Editing a nanobody against uracil-DNA glycosylase

The nanobody covers a patch of helices and loops near the N-terminus of uracil-DNA glycosylase from Mycoplasmatota, where hydrophobic side chains lie among polar and charged ones. All structures and outcomes here are computed estimates of interface quality, untested by experiment.

Target sequence: MKDSWLNILQSEGKKEYFQKIISKLSQAEKEGEIYPEQTKMFRAFEFFQVNQTKVVFLGQDPYPSKGFADGLAFSSMNQKERPKSLQNIFLELKKDYPEVLLKSNSLDNWAKQGVLLLNTQLTVSSGKANSHKNFGWENFIIQVLKEVDKANENVVYVALGNKAYETYLKANIKINKMLRLSHPSPLSYNKSFKDGHLFLKINQRLKELNQQEIDFSTK

Starting nanobody: QVQLVESGGGLVQPGGSLRLSCAASGFLGRFTVRSWVRQAPGEGFEWVSSIFLSNHTRDGDSAKGRFTTSRDDAKNTLYLQMSNLQPEDTGVYYCATRNLFSEPGEYDSWGQGTQVTVSS

In silico complex, binder last:
């Protein structure tokens, strides 16, 4: 991870709530396999410094199936099977950019351009979606979001579903910095994510902020 | 307790290279920092480098530009690639572990060390 993110982690890790994260994660590792793997748990923080953040996507937790979670929200290292939410993301992306090249299920190319792909829970037990919701990860993620907003006033916050929206509010992110749509999962795709033109809206806001647009192709 | 075993030390001429390994046995928690620390004959311990959870590294002044720290989690092994070695790099090289949130230099576990000798 880059130094500015590591500084946040080291400061937060001295707090009581973070000691609970450490304890619960250690116990969960003794009971079974945890995703993503150890080197990928903070992978969202490896591509740029805090003040270089341009766009935030907020997910819930890592994929609970072996071979999927790569440490970035919505992204997957599995090239044989595409997660359902990512399929819906790519469907809408092709509506916004018909010429976009989607060569993999990895969103590394987005992250390299200043897109923070952040889950509100950084770990999950194998086969048990949402199993780490009470570990205290949300407190850490709220602090990360506060530091991002403090370091850069020109960030675009993507709120997919009510939980992401509420998390941004807890981080004191102003509503006018948000792009809000339903979650891309099959259960909520048709509410407002479908035909929401998210990717055009992101790049239009970046242009208004005099920021370079994101090339949403995957490599 | 984690057990740490260093290997790869030896005698090398000035300007030469060595790759040190540190095999860990036992459980390494996700917040474990792994470090290389060295001790020259008759001297105290000198921090060489640390590697953090996501392969982020920090190097001591003696290591900058010459040494590269890496890890292989499948083998539970830490590496130190040393290049352009000089006589002042002579000493015993240890791997050590600490919790990310403990004070720097407060190591929980140490290996036995591996000897590196640089002489013409």
């Amino acid at each position: 991870m880059k130094d500015s993110w590591l500084n946040i982690l080291q400061s937060e890790g001295k707090k009581e709530y973070f000691q609970k994260i450490i304890s619960k994660l250690s116990q969960a590792e003794k009971e079974g396999e945890i995703y993503p793997e150890q080197t990928k748990m903070f992978r969202a923080f490896e591509f740029f410094q805090v003040n270089q953040t341009k766009v935030v996507f907020l997910g819930q937790d890592p994929y609970p199936s072996k071979g999927f979670a790569d440490g970035l929200a919505f992204s997957s290292m599995n090239q044989k099977e595409r997660p359902k939410s990512l399929q819906n993301i790519f469907l809408e992306l092709k509506k916004d950019y018909p010429e976009v090249l989607l060569k993999s299920n990895s969103l590394d190319n987005w992250a390299k351009q200043g897109v923070l792909l952040l889950n509100t829970q950084l770990t999950v037990s194998s086969g048990k979606a949402n199993s780490h919701k009470n570990f205290g990860w949300e407190n850490f993620i709220i602090q990360v979001l506060k530091e991002v907003d403090k370091a850069n006033e020109n960030v675009v916050y993507v709120a997919l579903g009510n939980k992401a929206y509420e998390t941004y509010l807890k981080a004191n992110i102003k509503i006018n910095k948000m792009l809000r749509l339903s979650h891309p999962s099959p259960l909520s795709y048709n509410k407002s994510f479908k035909d929401g033109h998210l990717f055009l809206k992101i790049n239009q806001r970046l242009k208004e902020l005099n920021q370079q647009e994101i090339d949403f192709s995957t490599k | 307790q984690v057990q740490l075993v260093e290997s790869g030390g030896g005698l090398v001429q000035p300007g030469g290279s060595l790759r040190l390994s540190c095999a860990a046995s036992g459980f390494l928690g996700r917040f474990t920092v792994r470090s290389w620390v060295r001790q020259a004959p008759g001297e105290g311990f000198e921090w060489v480098s640390s590697i953090f959870l996501s392969n982020h590294t920090r190097d001591g002044d003696s290591a900058k530009g010459r040494f590269t720290t890496s890890r292989d989690d499948a083998k539970n092994t830490l590496y130190l690639q040393m290049s352009n070695l000089q006589p002042e790099d002579t000493g015993v090289y240890y791997c050590a572990t600490r919790n990310l949130f403990s004070e720097p230099g407060e190591y929980d576990s140490w290996g036995q060390g591996t000897q590196v000798t640089v002489s013409s």

Numbering runs sequentially along each chain, not by an antibody scheme. Each trial edits the reference, meaning the best design so far, and is compared with it.

Trial 1 makes S54F and N55R in CDR2. S54 hydrogen-bonds to the backbone of target M1 and touches target E46, while N55 grazes target T39. The prediction is about level, so the reference stays. F54 only brushes target Q38 and T39, and R55 rests on T39, perhaps offsetting the lost serine contacts.

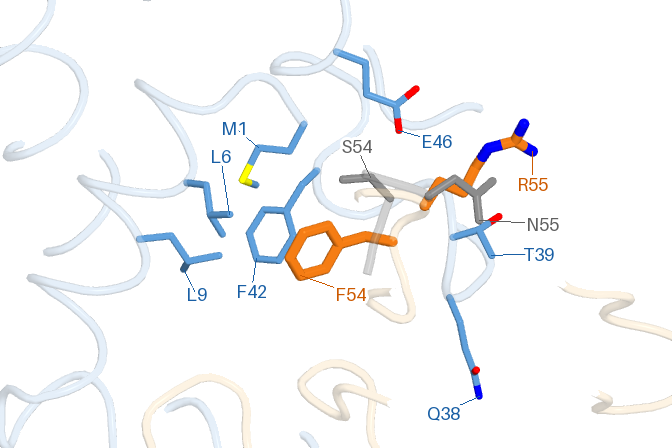
S54F and N55R with target M1, Q38, T39 and E46; old side chains are gray, new ones orange and target residues blue. Here and below, any dashes link polar atoms that lie close in one sampled model; a bond that most other predictions lack is treated as absent in the text.

Trial 2 makes R30T in CDR1. R30 forms a salt bridge with target E29, hydrogen-bonds to the target backbone at I34 and P36, and lies against target L25, Q38 and M41. The result is a predicted gain, and T30 is carried forward. Threonine hydrogen-bonds to target E29 and touches target M41, while binder R71 gains a hydrogen bond to target Q38. A compact polar residue may fit here more easily than arginine, despite making fewer contacts.

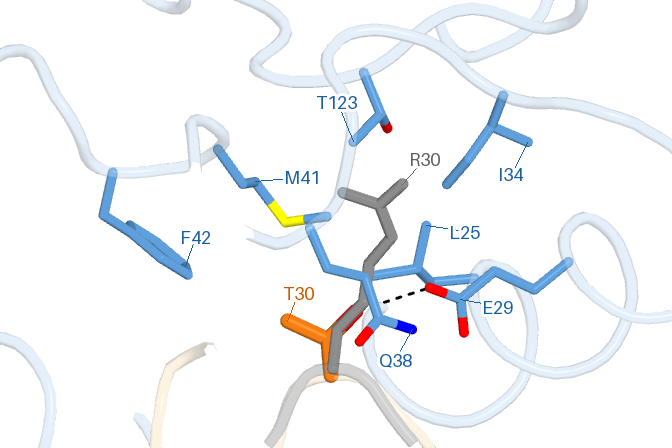
R30T with target L25, E29, I34, Q38 and M41.

Trial 3 makes H56Y in CDR2, where histidine hydrogen-bonds to the backbone of target M1. Little changes in the prediction, and the edit is dropped. Y56 contacts target M1 and L6 and hydrogen-bonds to target D3, apparently an even exchange.

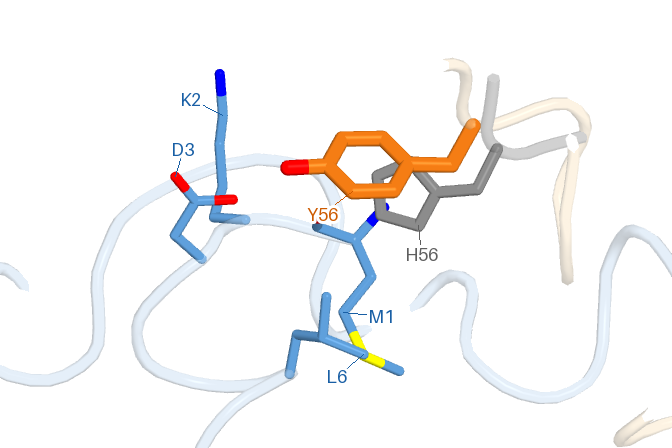
H56Y with target M1, D3 and L6.

Trial 4 pairs T57V in CDR2 with S102N in CDR3. Neither original residue consistently touches the target. With no clear predicted change, the reference stands. The replacements also stay off the target, which probably explains the tie, although binder R71 loses its bond to target Q38.

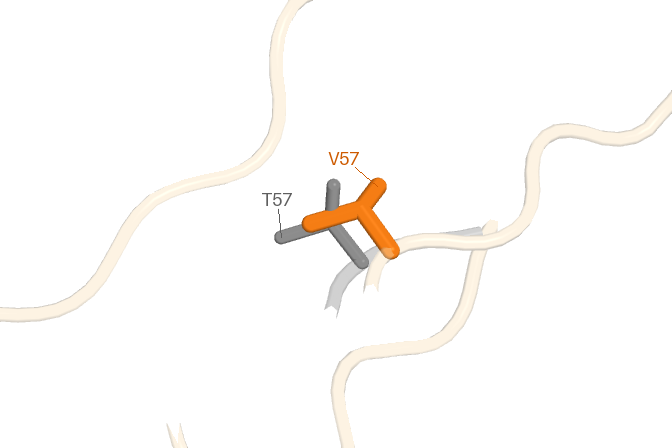
T57V, with no target residue near enough to draw.

Trial 5 combines T30R with T57V. T30 contacts target E29 and M41, while T57 has no partner. A predicted loss follows, and neither edit is kept. R30 recovers its salt bridge and backbone bonds, binder R71 releases target Q38, and V57 remains unengaged. Given trials 2 and 4, arginine is the likely cause: burying a long, charged side chain may cost more than its bonds repay.

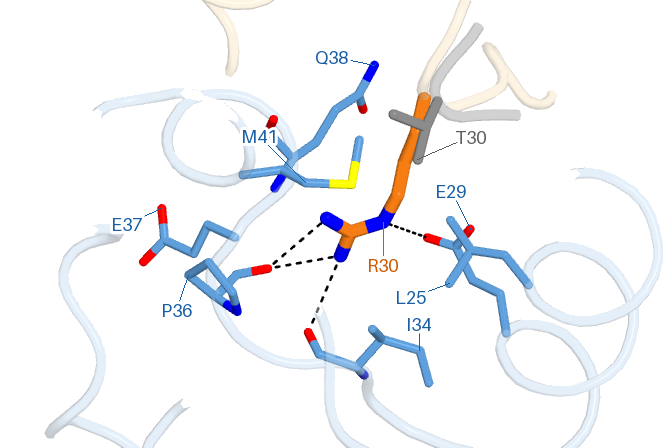
T30R with target E29, I34, P36, Q38 and M41.

Trial 6 makes F52L in CDR2 and R98S in CDR3. F52 leans on target L6, and R98 makes no lasting contact. The pair brings a predicted gain and enters the reference. L52 still meets target L6, S98 stays clear, and binder L100 picks up target L9 and Q10. Smaller side chains may let CDR3 settle against the helix, but neither edit can be credited alone.

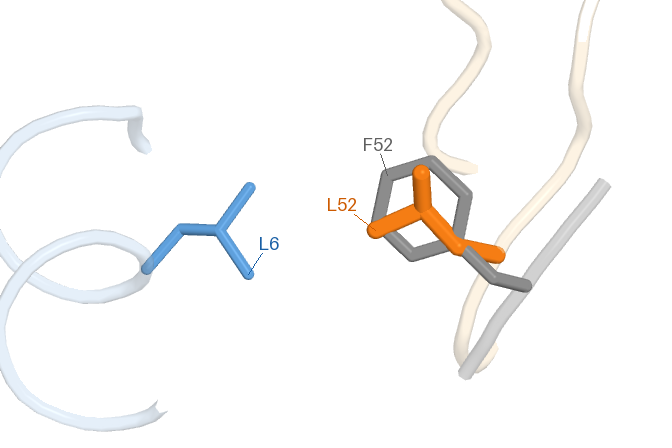
F52L with target L6.

Trial 7 makes H56Y and T57I. H56 bonds to the backbone of target M1, while T57 sits outside the interface. Both edits are carried forward on a predicted gain. Y56 lies against target M1 and E46 and hydrogen-bonds to E46, while I57 finds no partner. Binder S54 trades target T39 and E46 for a hydrogen bond to Q38, and binder N55 bonds to target E46 and the T39 backbone. Since H56Y alone is neutral in trial 3, this rearrangement may depend on I57 or on the trial 6 edits.

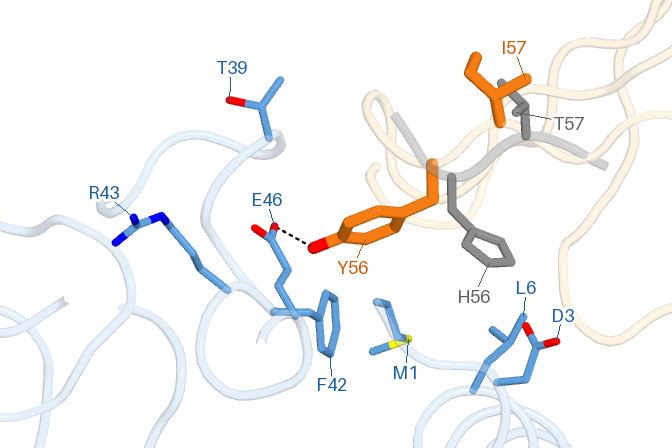
H56Y and T57I with target M1, T39 and E46.

Trial 8 makes L53Q in CDR2, where leucine nestles among target M1, L9 and F42. This gives a predicted loss, so L53 stays. Q53 leaves that cluster to hydrogen-bond with target Q38, and binder S54 and N55 lose their bonds to target Q38 and T39. A polar amide seems a poor cover for this greasy patch.

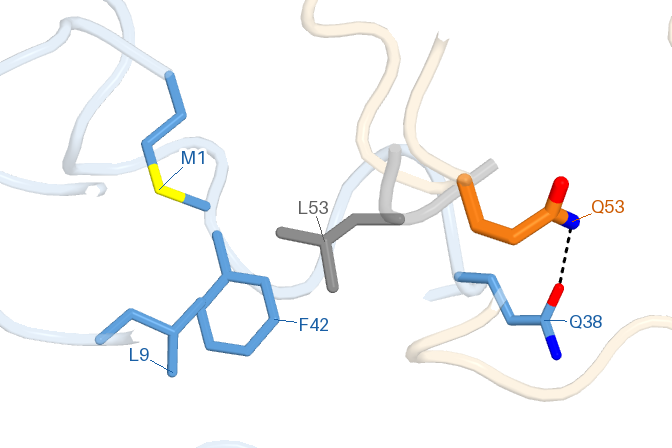
L53Q with target M1, L9, Q38 and F42.

Trial 9 joins F27L in CDR1 with L52S. F27 rests against target E29 and K30, and L52 against target L6. The predicted loss is large, and both are discarded. Neither new residue holds the target, and binder T30 and F31 lose target L25, with T30 also losing its bond to target E29. Shrinking both side chains probably loosens the interface, though their shares are unknown.

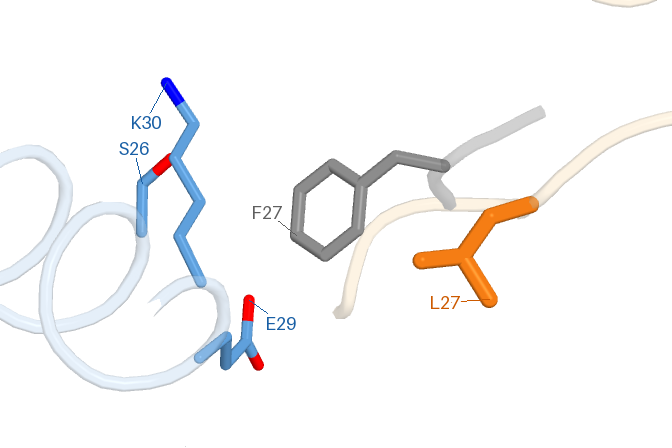
F27L with target S26, E29 and K30.

Trial 10 makes T30N and F31R in CDR1. T30 touches target L25 and M41 and bonds to E29, while F31 sits among target F18, I22, L25 and F42. A large predicted loss leaves the reference in place. The nanobody cannot be placed reliably, so there are no new contacts to interpret. Putting a charge into a hydrophobic pocket is a plausible cause, but N30 may contribute.

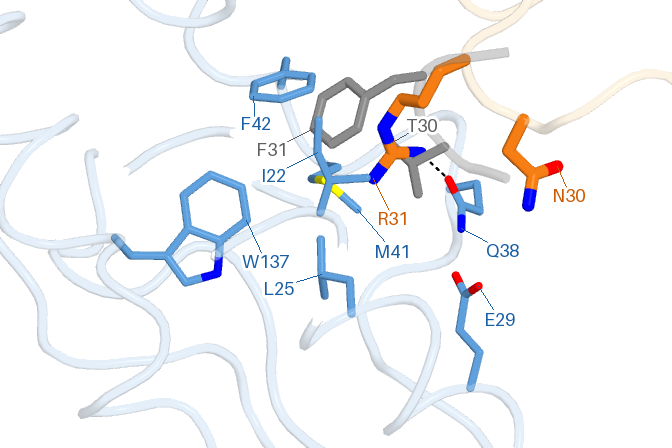
T30N and F31R with target I22, L25, E29, M41 and F42.

Trial 11 makes S54F alone, replacing a serine that now hydrogen-bonds to target Q38. The designs are predicted to be about equal, and S54 stays. F54 lies against that same glutamine. Together with trial 1, this suggests that the position accepts bulk without profiting from it.

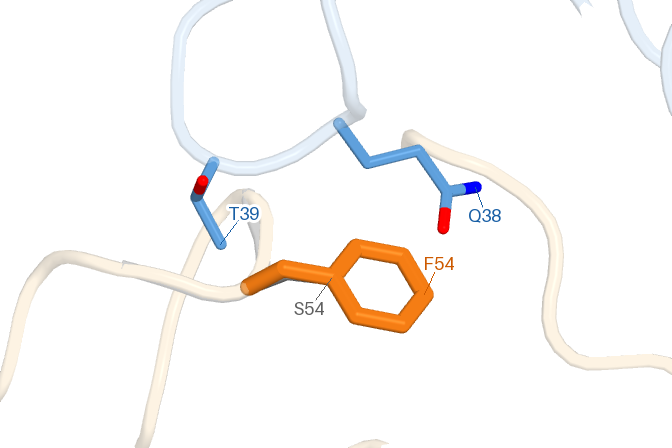
S54F with target Q38 and T39.

Trial 12 combines T30I with F101Q in CDR3. T30 contacts target L25, E29 and M41, and F101 spans target L9, Q10, G13, F18 and I22. The pair is rejected with a large predicted loss. I30 gives up the E29 bond and reaches target F18 and F42, while Q101 only hydrogen-bonds to the backbone of target Q10. Losing the ring's broad hydrophobic contact probably matters, though the edits are not separated.

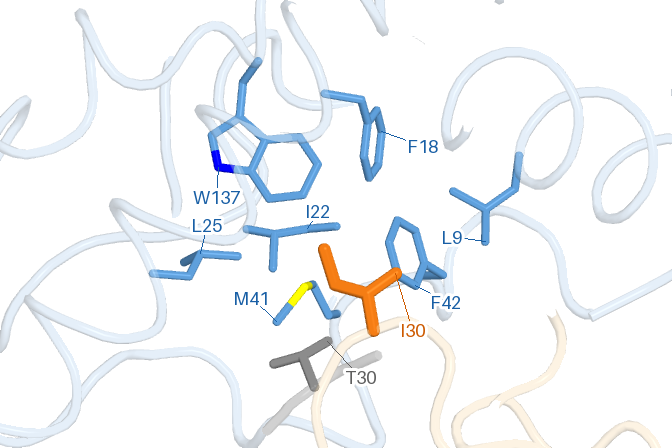
T30I with target F18, L25, M41 and F42.

Trial 13 makes L53I and F101L. L53 contacts target M1, L9 and F42, and F101 covers the helical patch around target G13. Here too the predicted loss is large, and the reference holds. I53 merely skims target Q38, while L101 keeps target G13, F18 and I22 but loses L9 and Q10. Both replacements are hydrophobic, so shape and reach appear to matter at one or both sites.

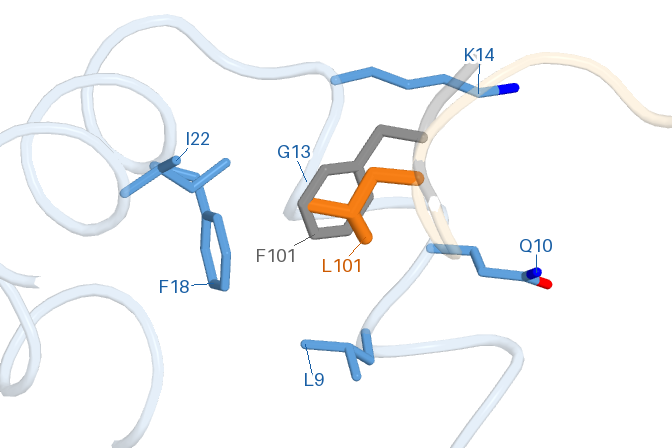
F101L with target L9, Q10, G13, F18 and I22.

Trial 14 makes S102N alone, at a serine with no regular target partner. The prediction is essentially unchanged, and the edit is set aside. N102 also stays unengaged, consistent with trial 4.

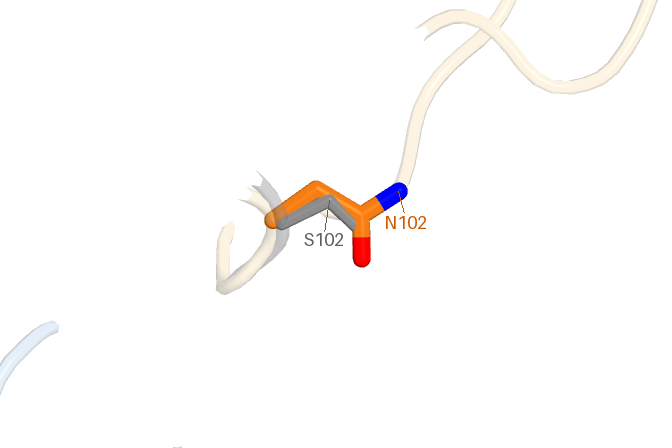
S102N, with no target residue near enough to draw.

Trial 15 makes T30R and Y56H. T30 meets target L25, E29 and M41, and Y56 meets target M1 and E46. Restoring these starting residues produces a large predicted loss, so neither is kept. R30 regains its salt bridge and H56 its bond to the target M1 backbone, but binder L52, L53 and S54 lose target L6, L9 and Q38, respectively. Arginine again looks unfavorable, and removing the tyrosine may further unsettle CDR2.

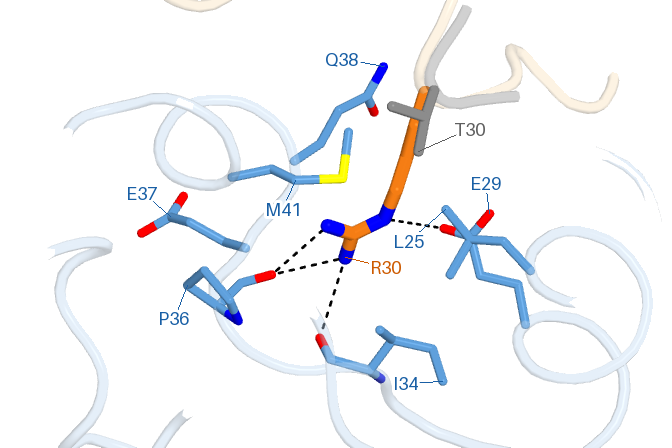
T30R with target L25, E29, I34, P36 and Q38.

Trial 16 makes T30V and Y56E, replacing residues that hydrogen-bond to target E29 and E46, respectively. The outcome is a predicted loss, and the reference is retained. V30 touches target Q38 and M41 but lacks a hydroxyl for E29. E56 bonds to the backbone of target M1 while bringing its negative charge near target E46. The missing bond, the repulsion or both could be responsible.

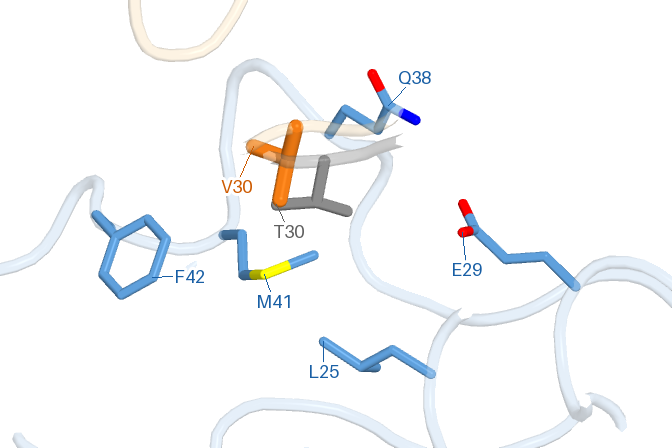
T30V with target E29, Q38 and M41.

The best design overall comes from trial 7 and carries R30T, F52L, H56Y, T57I and R98S. It shows a large predicted gain over the start, with a confidently modelled interface.

Final nanobody: QVQLVESGGGLVQPGGSLRLSCAASGFLGTFTVRSWVRQAPGEGFEWVSSILLSNYIRDGDSAKGRFTTSRDDAKNTLYLQMSNLQPEDTGVYYCATSNLFSEPGEYDSWGQGTQVTVSS

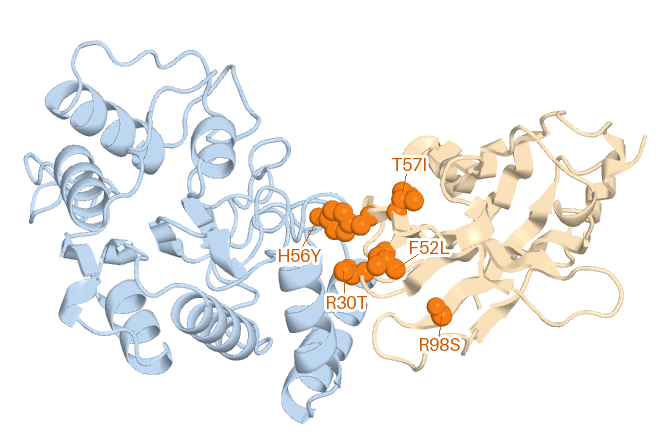
The final complex, with the target pale blue, the binder pale orange and side chains that differ from the start as orange spheres.

The predictions favor a binder with well-fitted hydrophobic residues: F31 and F101 over the target helices around F18 and I22, and L53 against target M1, L9 and F42. Binder F27, L52 and L100 extend this cover. At binder position 30 they favor threonine, which is compact and offers target E29 a hydroxyl. In the final CDR2 setting they favor Y56 beside I57, with N55 and Y56 bonding to target E46. Binder positions 54 and 102 tolerate the replacements tried.

The predictions argue against arginine at binder position 30 and glutamine at 53. Less directly, through paired edits, they also discourage a charge at 31, an acid at 56, and smaller side chains in place of F27, L52 or F101. On this surface, modelled binding seems to depend more on snug fit than on an added salt bridge.